# Side-chain replacements in an antibody Fv against an Actinotignum regulator

The target was a helix-turn-helix transcriptional regulator from Actinotignum.

Target sequence: MDLLPEVTQRSYEQARRNRLFLEALGTMRESKGISQDLVAQRLGVTPEWVSELESGVINPTLQRLHSYAVDIGVAIEYNVRDLDVE

Starting Fv, numbered sequentially along each chain: VH: QVQLVQSGAEVKKPGASVKVSCKASGYTFTDYSISWVRQAPGQGIEWMGWIVPALNAINYAQKVQGRVTMTTDRSTSTAYMDLRSLRSDDTAVYYCARAPSPFNRYGDYNYGMDVWGQGTTVTVSS VL: DVVMTQSPLSLPVTLGQPASISCRSSQSILKTSYGTDLNWFQQRPGQSPRRLIYKVSNRASGVPDRFSGSGSGTDFTLKISRVEAEDVGFYYCMQKKDGRYTFGGGTKVEIK

The predicted pose of the binder on its target:
Amino acid sequence: MDLLPEVTQRSYEQARRNRLFLEALGTMRESKGISQDLVAQRLGVTPEWVSELESGVINPTLQRLHSYAVDIGVAIEYNVRDLDVE
Amino acid sequence: QVQLVQSGAEVKKPGASVKVSCKASGYTFTDYSISWVRQAPGQGIEWMGWIVPALNAINYAQKVQGRVTMTTDRSTSTAYMDLRSLRSDDTAVYYCARAPSPFNRYGDYNYGMDVWGQGTTVTVSS
Amino acid sequence: DVVMTQSPLSLPVTLGQPASISCRSSQSILKTSYGTDLNWFQQRPGQSPRRLIYKVSNRASGVPDRFSGSGSGTDFTLKISRVEAEDVGFYYCMQKKDGRYTFGGGTKVEIK
């Protein structure tokens, strides 16, 4: 199925935003002085998993994402916007 | 042209403070972080900390924790490093460098400190 | 903290000959799908450092192909295939862990 050019562009932008968001969470963890090893221990995952999450390599479930955010003391707020109205 | 231009050399006495500026041009200031490092005469490079303007996130090296404040002014695209309670062993060239940003997925080769300022010599002597 | 140990500390080299600089980390540097975050910098006399190599083996823009990087785990190498007069200066490796950067102690490259 061929996608319209604007749908393809929107998909690239959303993927970019997701990666930047995950990397920003890692940056916040670093500024709070919390190691990847400690987060991995608390969440029952490997340090590699934490590193790949923060670099945008993997997509966690929302439950795992929220557990990660709580563990590092970060709140996530979601906004939904209609791309067809603008 | 991407560049970082730092303030001029400073001579200070022990106990004083110094504020070094780093003006960025040629790129969107909030898309990158700024790291500060220093190099004592005849010595290697020591990392002092970084600031991410877009997140207001800061990380200071343990050795300077409590004596350093890093800030930015987005309206002038300028980063500042304020080091207080100066000692003779703070004599060094201080550099700012643009560091990897979580906002630049497309530039994987931009890891590491890719653009450096010219350096600011700070001399602390009695 | 991760300690980065470079060797040799001083490397006198004849023009046109190869040079090799070693960097060893006190801990294995974590490899992800995006690679290993190990970087090399050059500092010519009287100048600011500049980035040569990122992610172990990728040359930064404008860096001549005579510079190459390799390694994994704890052991990393910077090579200059044919040293030129402009290559005189200090070379540093650098890594980042948990937001904290650590530089190697530096290697002075000079022409004998």
């Amino acid at each position: 199925m061929d996608l319209l050019p604007e749908v393809t562009q929107r998909s690239y932008e959303q993927a970019r935003r997701n990666r930047l968001f995950l990397e920003a969470l890692g940056t916040m963890r670093e500024s709070k002085g919390i190691s990847q090893d400690l987060v991995a221990q608390r969440l029952g995952v490997t340090p590699e998993w934490v590193s790949e999450l923060e670099s945008g390599v993997i997509n966690p479930t929302l439950q795992r994402l929220h557990s990660y955010a709580v563990d590092i003391g970060v709140a996530i707020e979601y906004n939904v916007r209609d791309l067809d109205v603008e | 042209q991407v560049q970082l231009v730092q303030s001029g050399a400073e001579v200070k006495k022990p106990g004083a403070s110094v504020k070094v500026s780093c003006k960025a041009s040629g790129y969107t200031f909030t898309d990158y972080s700024i790291s500060w490092v220093r190099q004592a005469p005849g010595q290697g490079i020591e990392w002092m900390g970084w600031i991410v303007p877009a997140l207001n996130a800061i990380n200071y090296a343990q050795k300077v924790q409590g004596r350093v404040t890093m800030t930015t002014d987005r309206s002038t695209s300028t980063a500042y490093m304020d080091l207080r309670s100066l000692r003779s062993d703070d004599t060094a060239v201080y550099y700012c460098a643009r560091a990897p940003s979580p906002f630049n997925r497309y530039g994987d080769y931009n890891y590491g400190m890719d653009v450096w300022g010219q350096g600011t010599t700070v001399t602390v002597s009695s | 903290d991760v300690v980065m140990t470079q060797s040799p500390l001083s490397l006198p080299v004849t023009l046109g000959q190869p040079a090799s600089i070693s960097c060893r980390s006190s801990q294995s540097i974590l490899k992800t799908s995006y690679g290993t975050d190990l970087n090399w910098f050059q500092q010519r006399p009287g100048q600011s450092p500049r980035r040569l190599i990122y992610k172990v083996s990728n040359r930064a823009s404008g860096v001549p192909d005579r510079f190459s990087g390799s390694g994994s785990g704890t052991d990393f190498t910077l090579k200059i295939s044919r040293v030129e007069a402009e290559d005189v200066g200090f070379y540093y490796c650098m890594q980042k862990k948990d937001g904290r950067y650590t530089f190697g102690g530096g290697t002075k490259v000079e022409i004998k």

All structures and binding outcomes here were computed, and none came from an experiment.

## The VL loops around target E30 and V57

Trial 1. With VL K96R, the binder's predicted hold on the target was essentially unchanged. Lysine and arginine each formed a salt bridge from CDR-L3 to target E30, so either positive side chain appeared to serve. The starting design remained the incumbent.

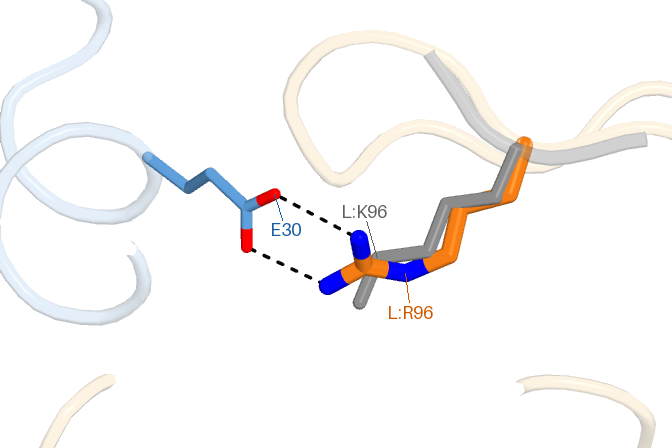
VL K96R beside target E30, with the old side chain gray, the new one orange and the target blue. Only one of the repeated predictions is pictured each time, with dashes for its possible hydrogen bonds; the text follows the consensus of the predictions, so the two can differ.

Trial 2. When VH R105E + VL S33G + VL K96R were made, modelled recognition of the target continued much as before. VH E105 gained a salt bridge to target R16, and VL R96 kept the one to target E30. VL G33 gave up the serine's packing against target V57, while neighbouring VL T32 settled against target E48 and hydrogen-bonded through its backbone to target S51. The added contacts brought no net benefit, and the set was not kept.

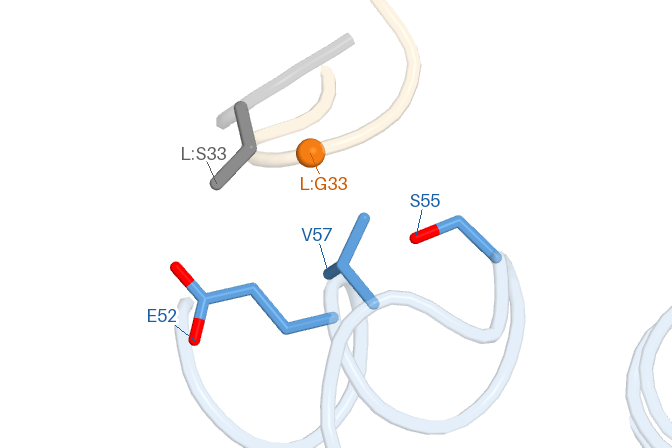
VL S33G with target E52, S55 and V57.

Trial 3. Status of VL S33F: predicted affinity about level with the incumbent, which stayed. Phenylalanine rested against target V57 as serine had, and its larger nonpolar surface apparently added little.

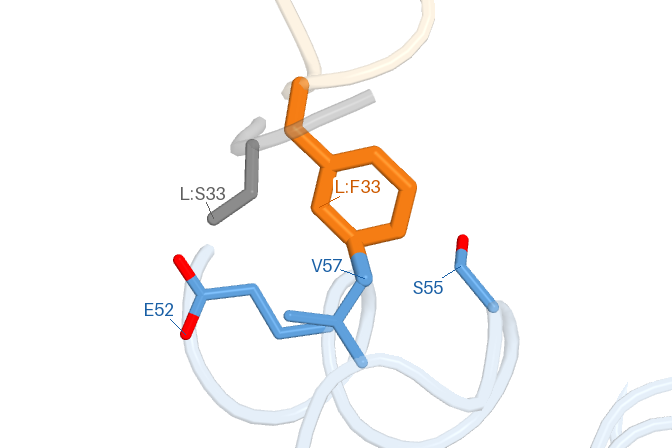
VL S33F with target E52, S55 and V57.

## CDR-H2, CDR-H3 and CDR-L1

Trial 4. With VH I58Q, computed binding stayed put, and so did the incumbent. Both side chains only grazed target S31, suggesting that polarity mattered little at this CDR-H2 position.

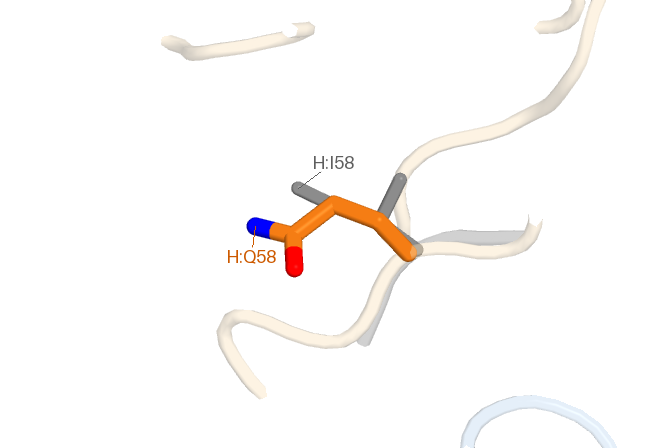
VH I58Q, with no target residue near enough to draw.

Trial 5. With VH S101Q, predicted binding came out about equal to the incumbent's. The CDR-H3 serine had only brushed target E23, and glutamine found no lasting partner, so there was probably little to lose. The replacement was dropped.

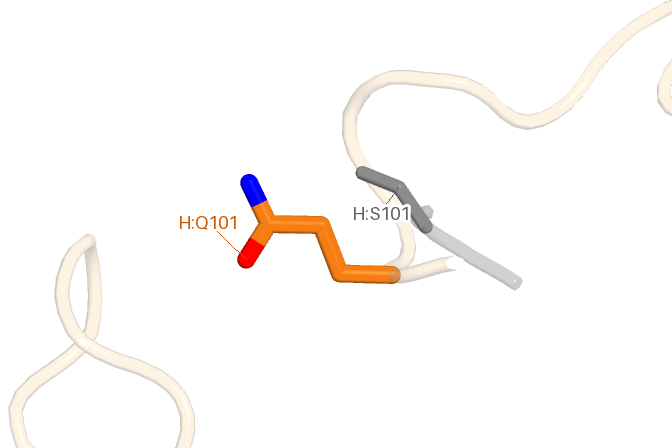
VH S101Q, with no target residue within drawing range.

Trial 6. With VH V52I + VH P102A + VL S33F, the predicted hold loosened sharply, and the Fv could not be placed reliably. VH V52 had lain against target T27, and VH P102 against target E23 and A24. Since VL S33F alone had been tolerated, suspicion fell on the VH pair: extra bulk or loss of the rigid proline may have spoiled the fit to the helix.

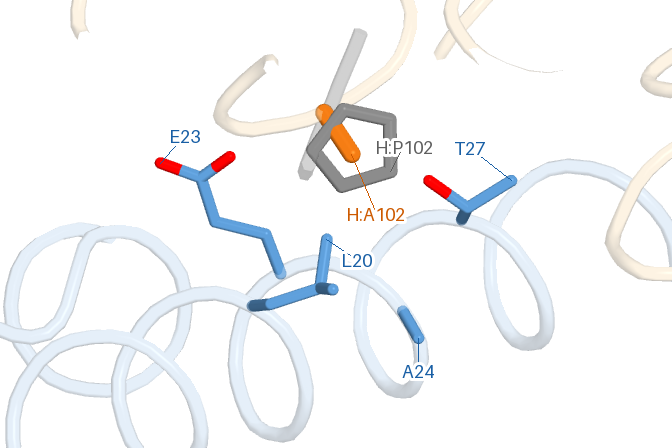
VH P102A with target L20, E23, A24 and T27.

Trial 7. When VH A54R + VH D108Y + VL S33G were made, modelled recognition improved, and all three entered the incumbent. Neither VH position held a persistent contact before or after. VL G33 eased away from target V57, VL T32 again engaged target E48 and S51, and VL Y34 hydrogen-bonded to the backbone of target E54.

Glycine's flexibility plausibly let its neighbours seat better, although that had not sufficed in trial 2. The VH replacements also made the binder more positive, which might suit this glutamate-rich site. No single replacement could be credited.

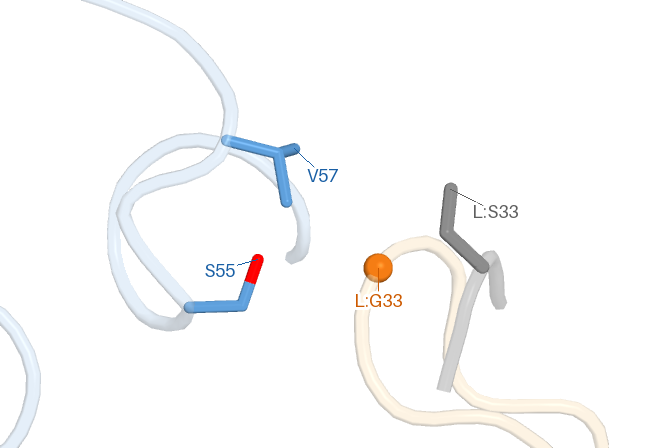
VL S33G with target S55 and V57, the old binder laid onto the new pose.

## The helix face and the pocket around target R29

Trial 8. Status of VH L55Y + VH A57Q + VL G33Y: predicted affinity greatly diminished versus the incumbent, with no dependable binding geometry. VH L55 had fitted against target A24, T27 and M28, with VH A57 skimming the same helix and VL G33 near target S55 and V57. All three replacements added bulk, so crowding was a plausible cause.

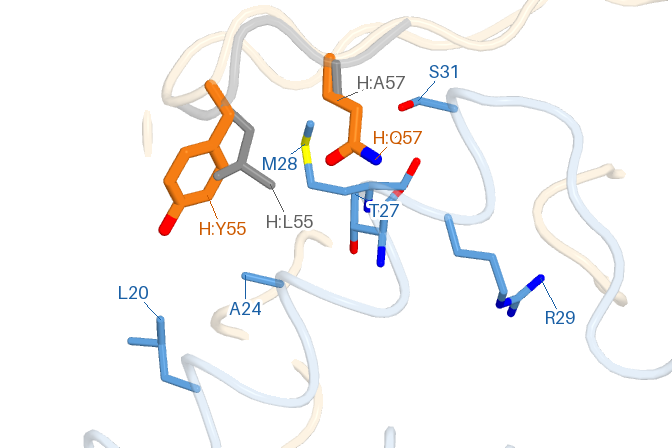
VH L55Y + VH A57Q laid onto the earlier pose, with target L20, A24, T27, M28, R29 and S31.

Trial 9. With VH P102S + VL Y34S + VL D98E, computed binding went down. VH S102 kept the proline's packing and added a hydrogen bond to target T27. VL S34 traded the tyrosine's packing and its bond to target E54 for hydrogen bonds to target S55. VL E98 preserved the salt bridge to target R29 and the bond to the backbone of target Q36.

Elsewhere, however, VH N59 and VL K96 lost their bonds to target E30, and VH F103 left target L20. Those losses may have outweighed the new local bonds.

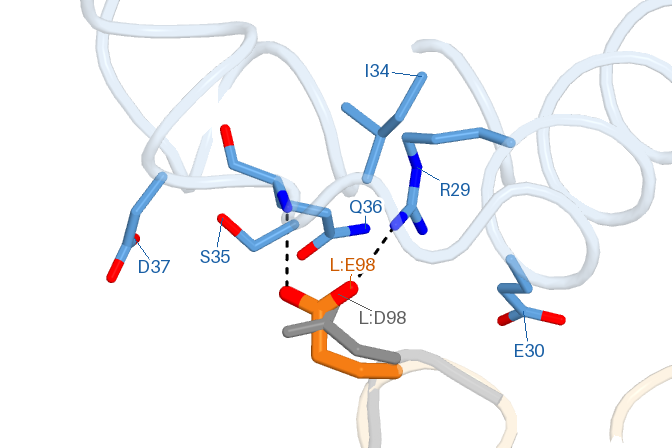
VL D98E with target R29, E30, I34, S35, Q36 and D37.

Trial 10. With VH L55W + VH F103L + VL D98Y, predicted binding came out far weaker than the incumbent's. The set enlarged the leucine on the helix, shrank the residue covering target L20 and removed the charge paired with target R29. No trustworthy complex emerged to show which mattered.

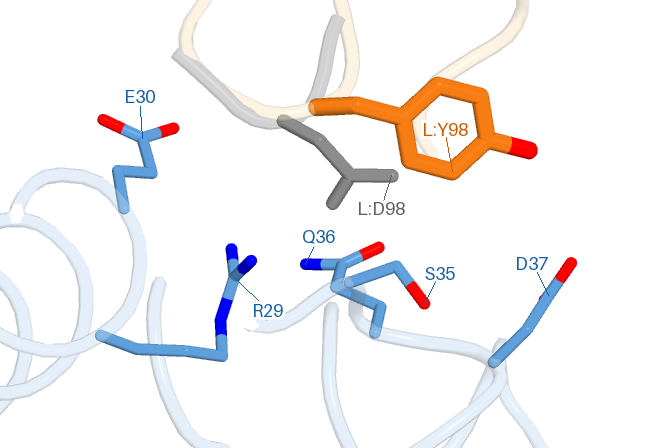
VL D98Y laid onto the earlier pose, with target R29, E30, S35, Q36 and D37.

Trial 11. With VH L55P + VL T32P + VL D98T, the predicted hold loosened severely, leaving the placement uncertain. Threonine could not reproduce the salt bridge to target R29. The prolines may also have distorted loops that had met the target at A24, T27 and M28, and at E48, S51 and E52.

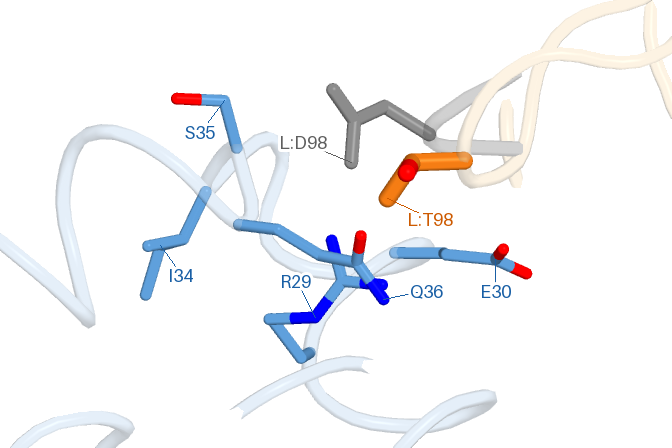
VL D98T laid onto the earlier pose, with target R29, E30, I34, S35 and Q36.

## CDR-L1 and CDR-L3 near target E30

Trial 12. When VH V52I + VL K31E + VL G33S were made, modelled recognition deteriorated greatly. VH I52 stayed marginal to target T27, like the valine. VL K31 had only skimmed target S51, but the glutamate sat close to target E30, where repulsion was likely. VL S33 contacted target S51 and E52 in place of VL T32, and VL Y34 exchanged its bond to the backbone of target E54 for one to the side chain. Charge and loop rearrangement could both have contributed.

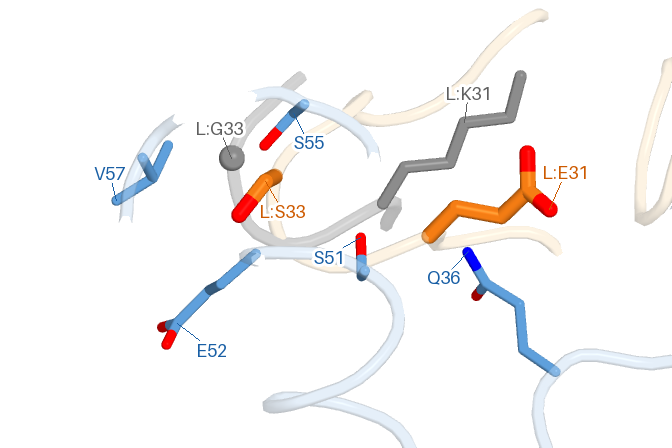
VL G33S + VL K31E with target Q36, S51, E52, S55 and V57.

Trial 13. Status of VL G99K: predicted affinity far below the incumbent's, with no credible docked arrangement. The glycine backbone had hydrogen-bonded to target E30, and that close approach probably left no room for a long side chain, even one of complementary charge.

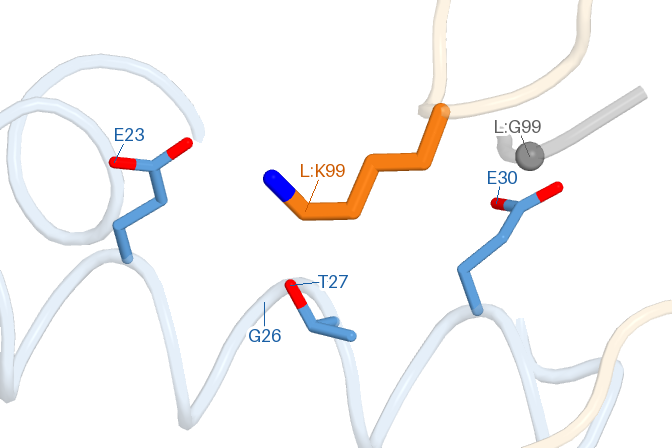
VL G99K with target E23, G26, T27 and E30.

Trial 14. With VH I58A + VH R105N + VL G99W, computed binding went down steeply. VL W99 pressed against target G26, T27, E30 and E54, and the binder shifted. VH A58 and VH N105 gained backbone hydrogen bonds to target S31 and R16, respectively, but VH W50, L55 and F103 lost their packing against target S31, A24 and L20. In light of trial 13, the tryptophan had probably wedged the Fv out of position.

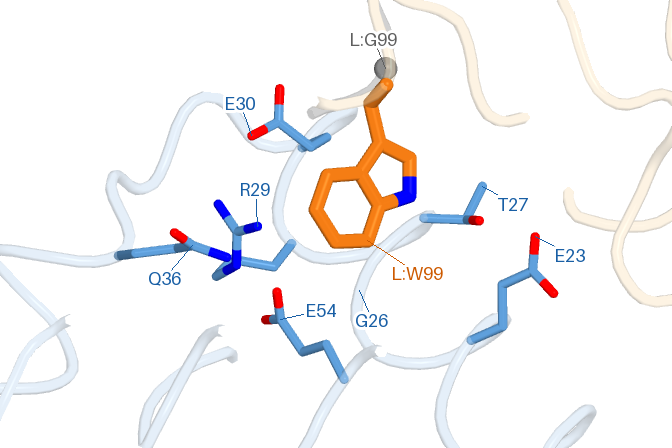
VL G99W with target E23, G26, T27, R29, E30, Q36 and E54, the old binder laid onto the new pose.

## The CDR-H3 and CDR-L1 edges

Trial 15. With VH N104S, predicted binding came out stronger than the incumbent's, and the replacement was carried forward. Asparagine had made no stable contact, and serine only approached target R19. Around it, VH P102 reached target L20, and both the VH Y108 backbone and VL Y34 hydrogen-bonded to target E23, though VL Y34 lost its packing against target E54. The smaller residue seemed to act indirectly, letting CDR-H3 settle along the helix.

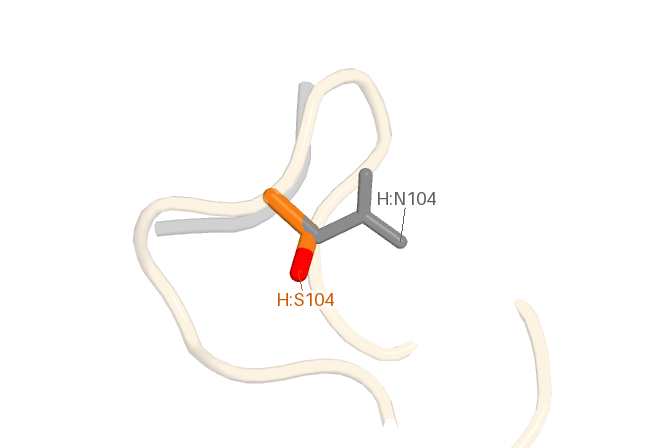
VH N104S, with no target residue close enough to show.

Trial 16. With VL G33S, the predicted hold loosened, so glycine stayed. Serine made only glancing contact with target V57, and VL Y34 gained a bond to the backbone of target S55. However, VL T32 lost target E48 and S51, and VH Y108 lost a hydrogen bond to target T27. This lone reversal showed that glycine helped in this background, probably by positioning its neighbour.

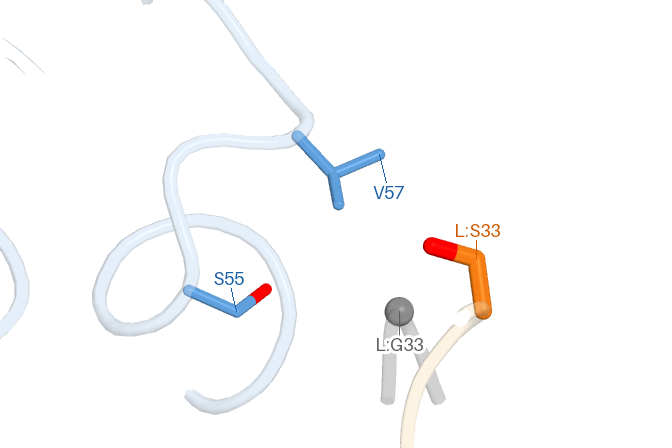
VL G33S with target S55 and V57.

## The whole interface

The best design carried VH A54R + VH N104S + VH D108Y + VL S33G and was predicted to bind far better than the start.

Final sequence: VH: QVQLVQSGAEVKKPGASVKVSCKASGYTFTDYSISWVRQAPGQGIEWMGWIVPRLNAINYAQKVQGRVTMTTDRSTSTAYMDLRSLRSDDTAVYYCARAPSPFSRYGYYNYGMDVWGQGTTVTVSS VL: DVVMTQSPLSLPVTLGQPASISCRSSQSILKTGYGTDLNWFQQRPGQSPRRLIYKVSNRASGVPDRFSGSGSGTDFTLKISRVEAEDVGFYYCMQKKDGRYTFGGGTKVEIK

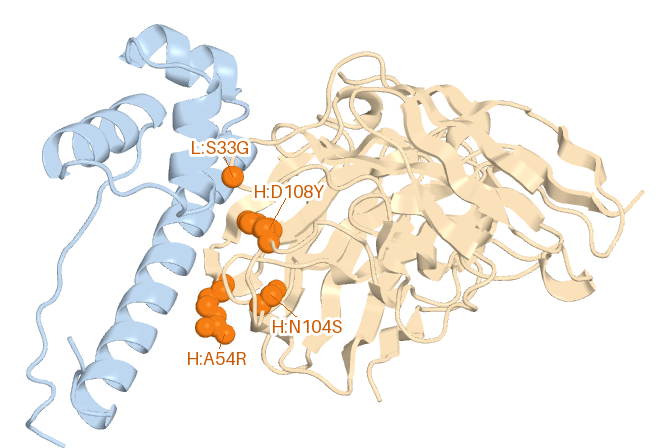
The final complex, with the target pale blue, the binder pale orange and side chains that differ from the start as orange spheres.

Along the target helix from L20 to S31, the predictions favored nonpolar packing by VH W50, L55, P102 and F103, with VH Y108 and VL Y34 hydrogen-bonding to target E23. They favored complementary charges in CDR-L3: VL D98 for target R29, and lysine or arginine at VL 96 for target E30, which VH N59 also engaged. Small residues were preferred where loop fit seemed to matter: glycine at VL 99, serine at VH 104, and glycine at VL 33 beside VL T32's contacts with target E48 and S51.

The clearest thing to avoid was a large side chain at VL 99. Less certainly, because they were tried only in combinations, the predictions disfavored an acid at VL 31, aromatics or proline at VH 55, and replacing VH P102 or VL D98.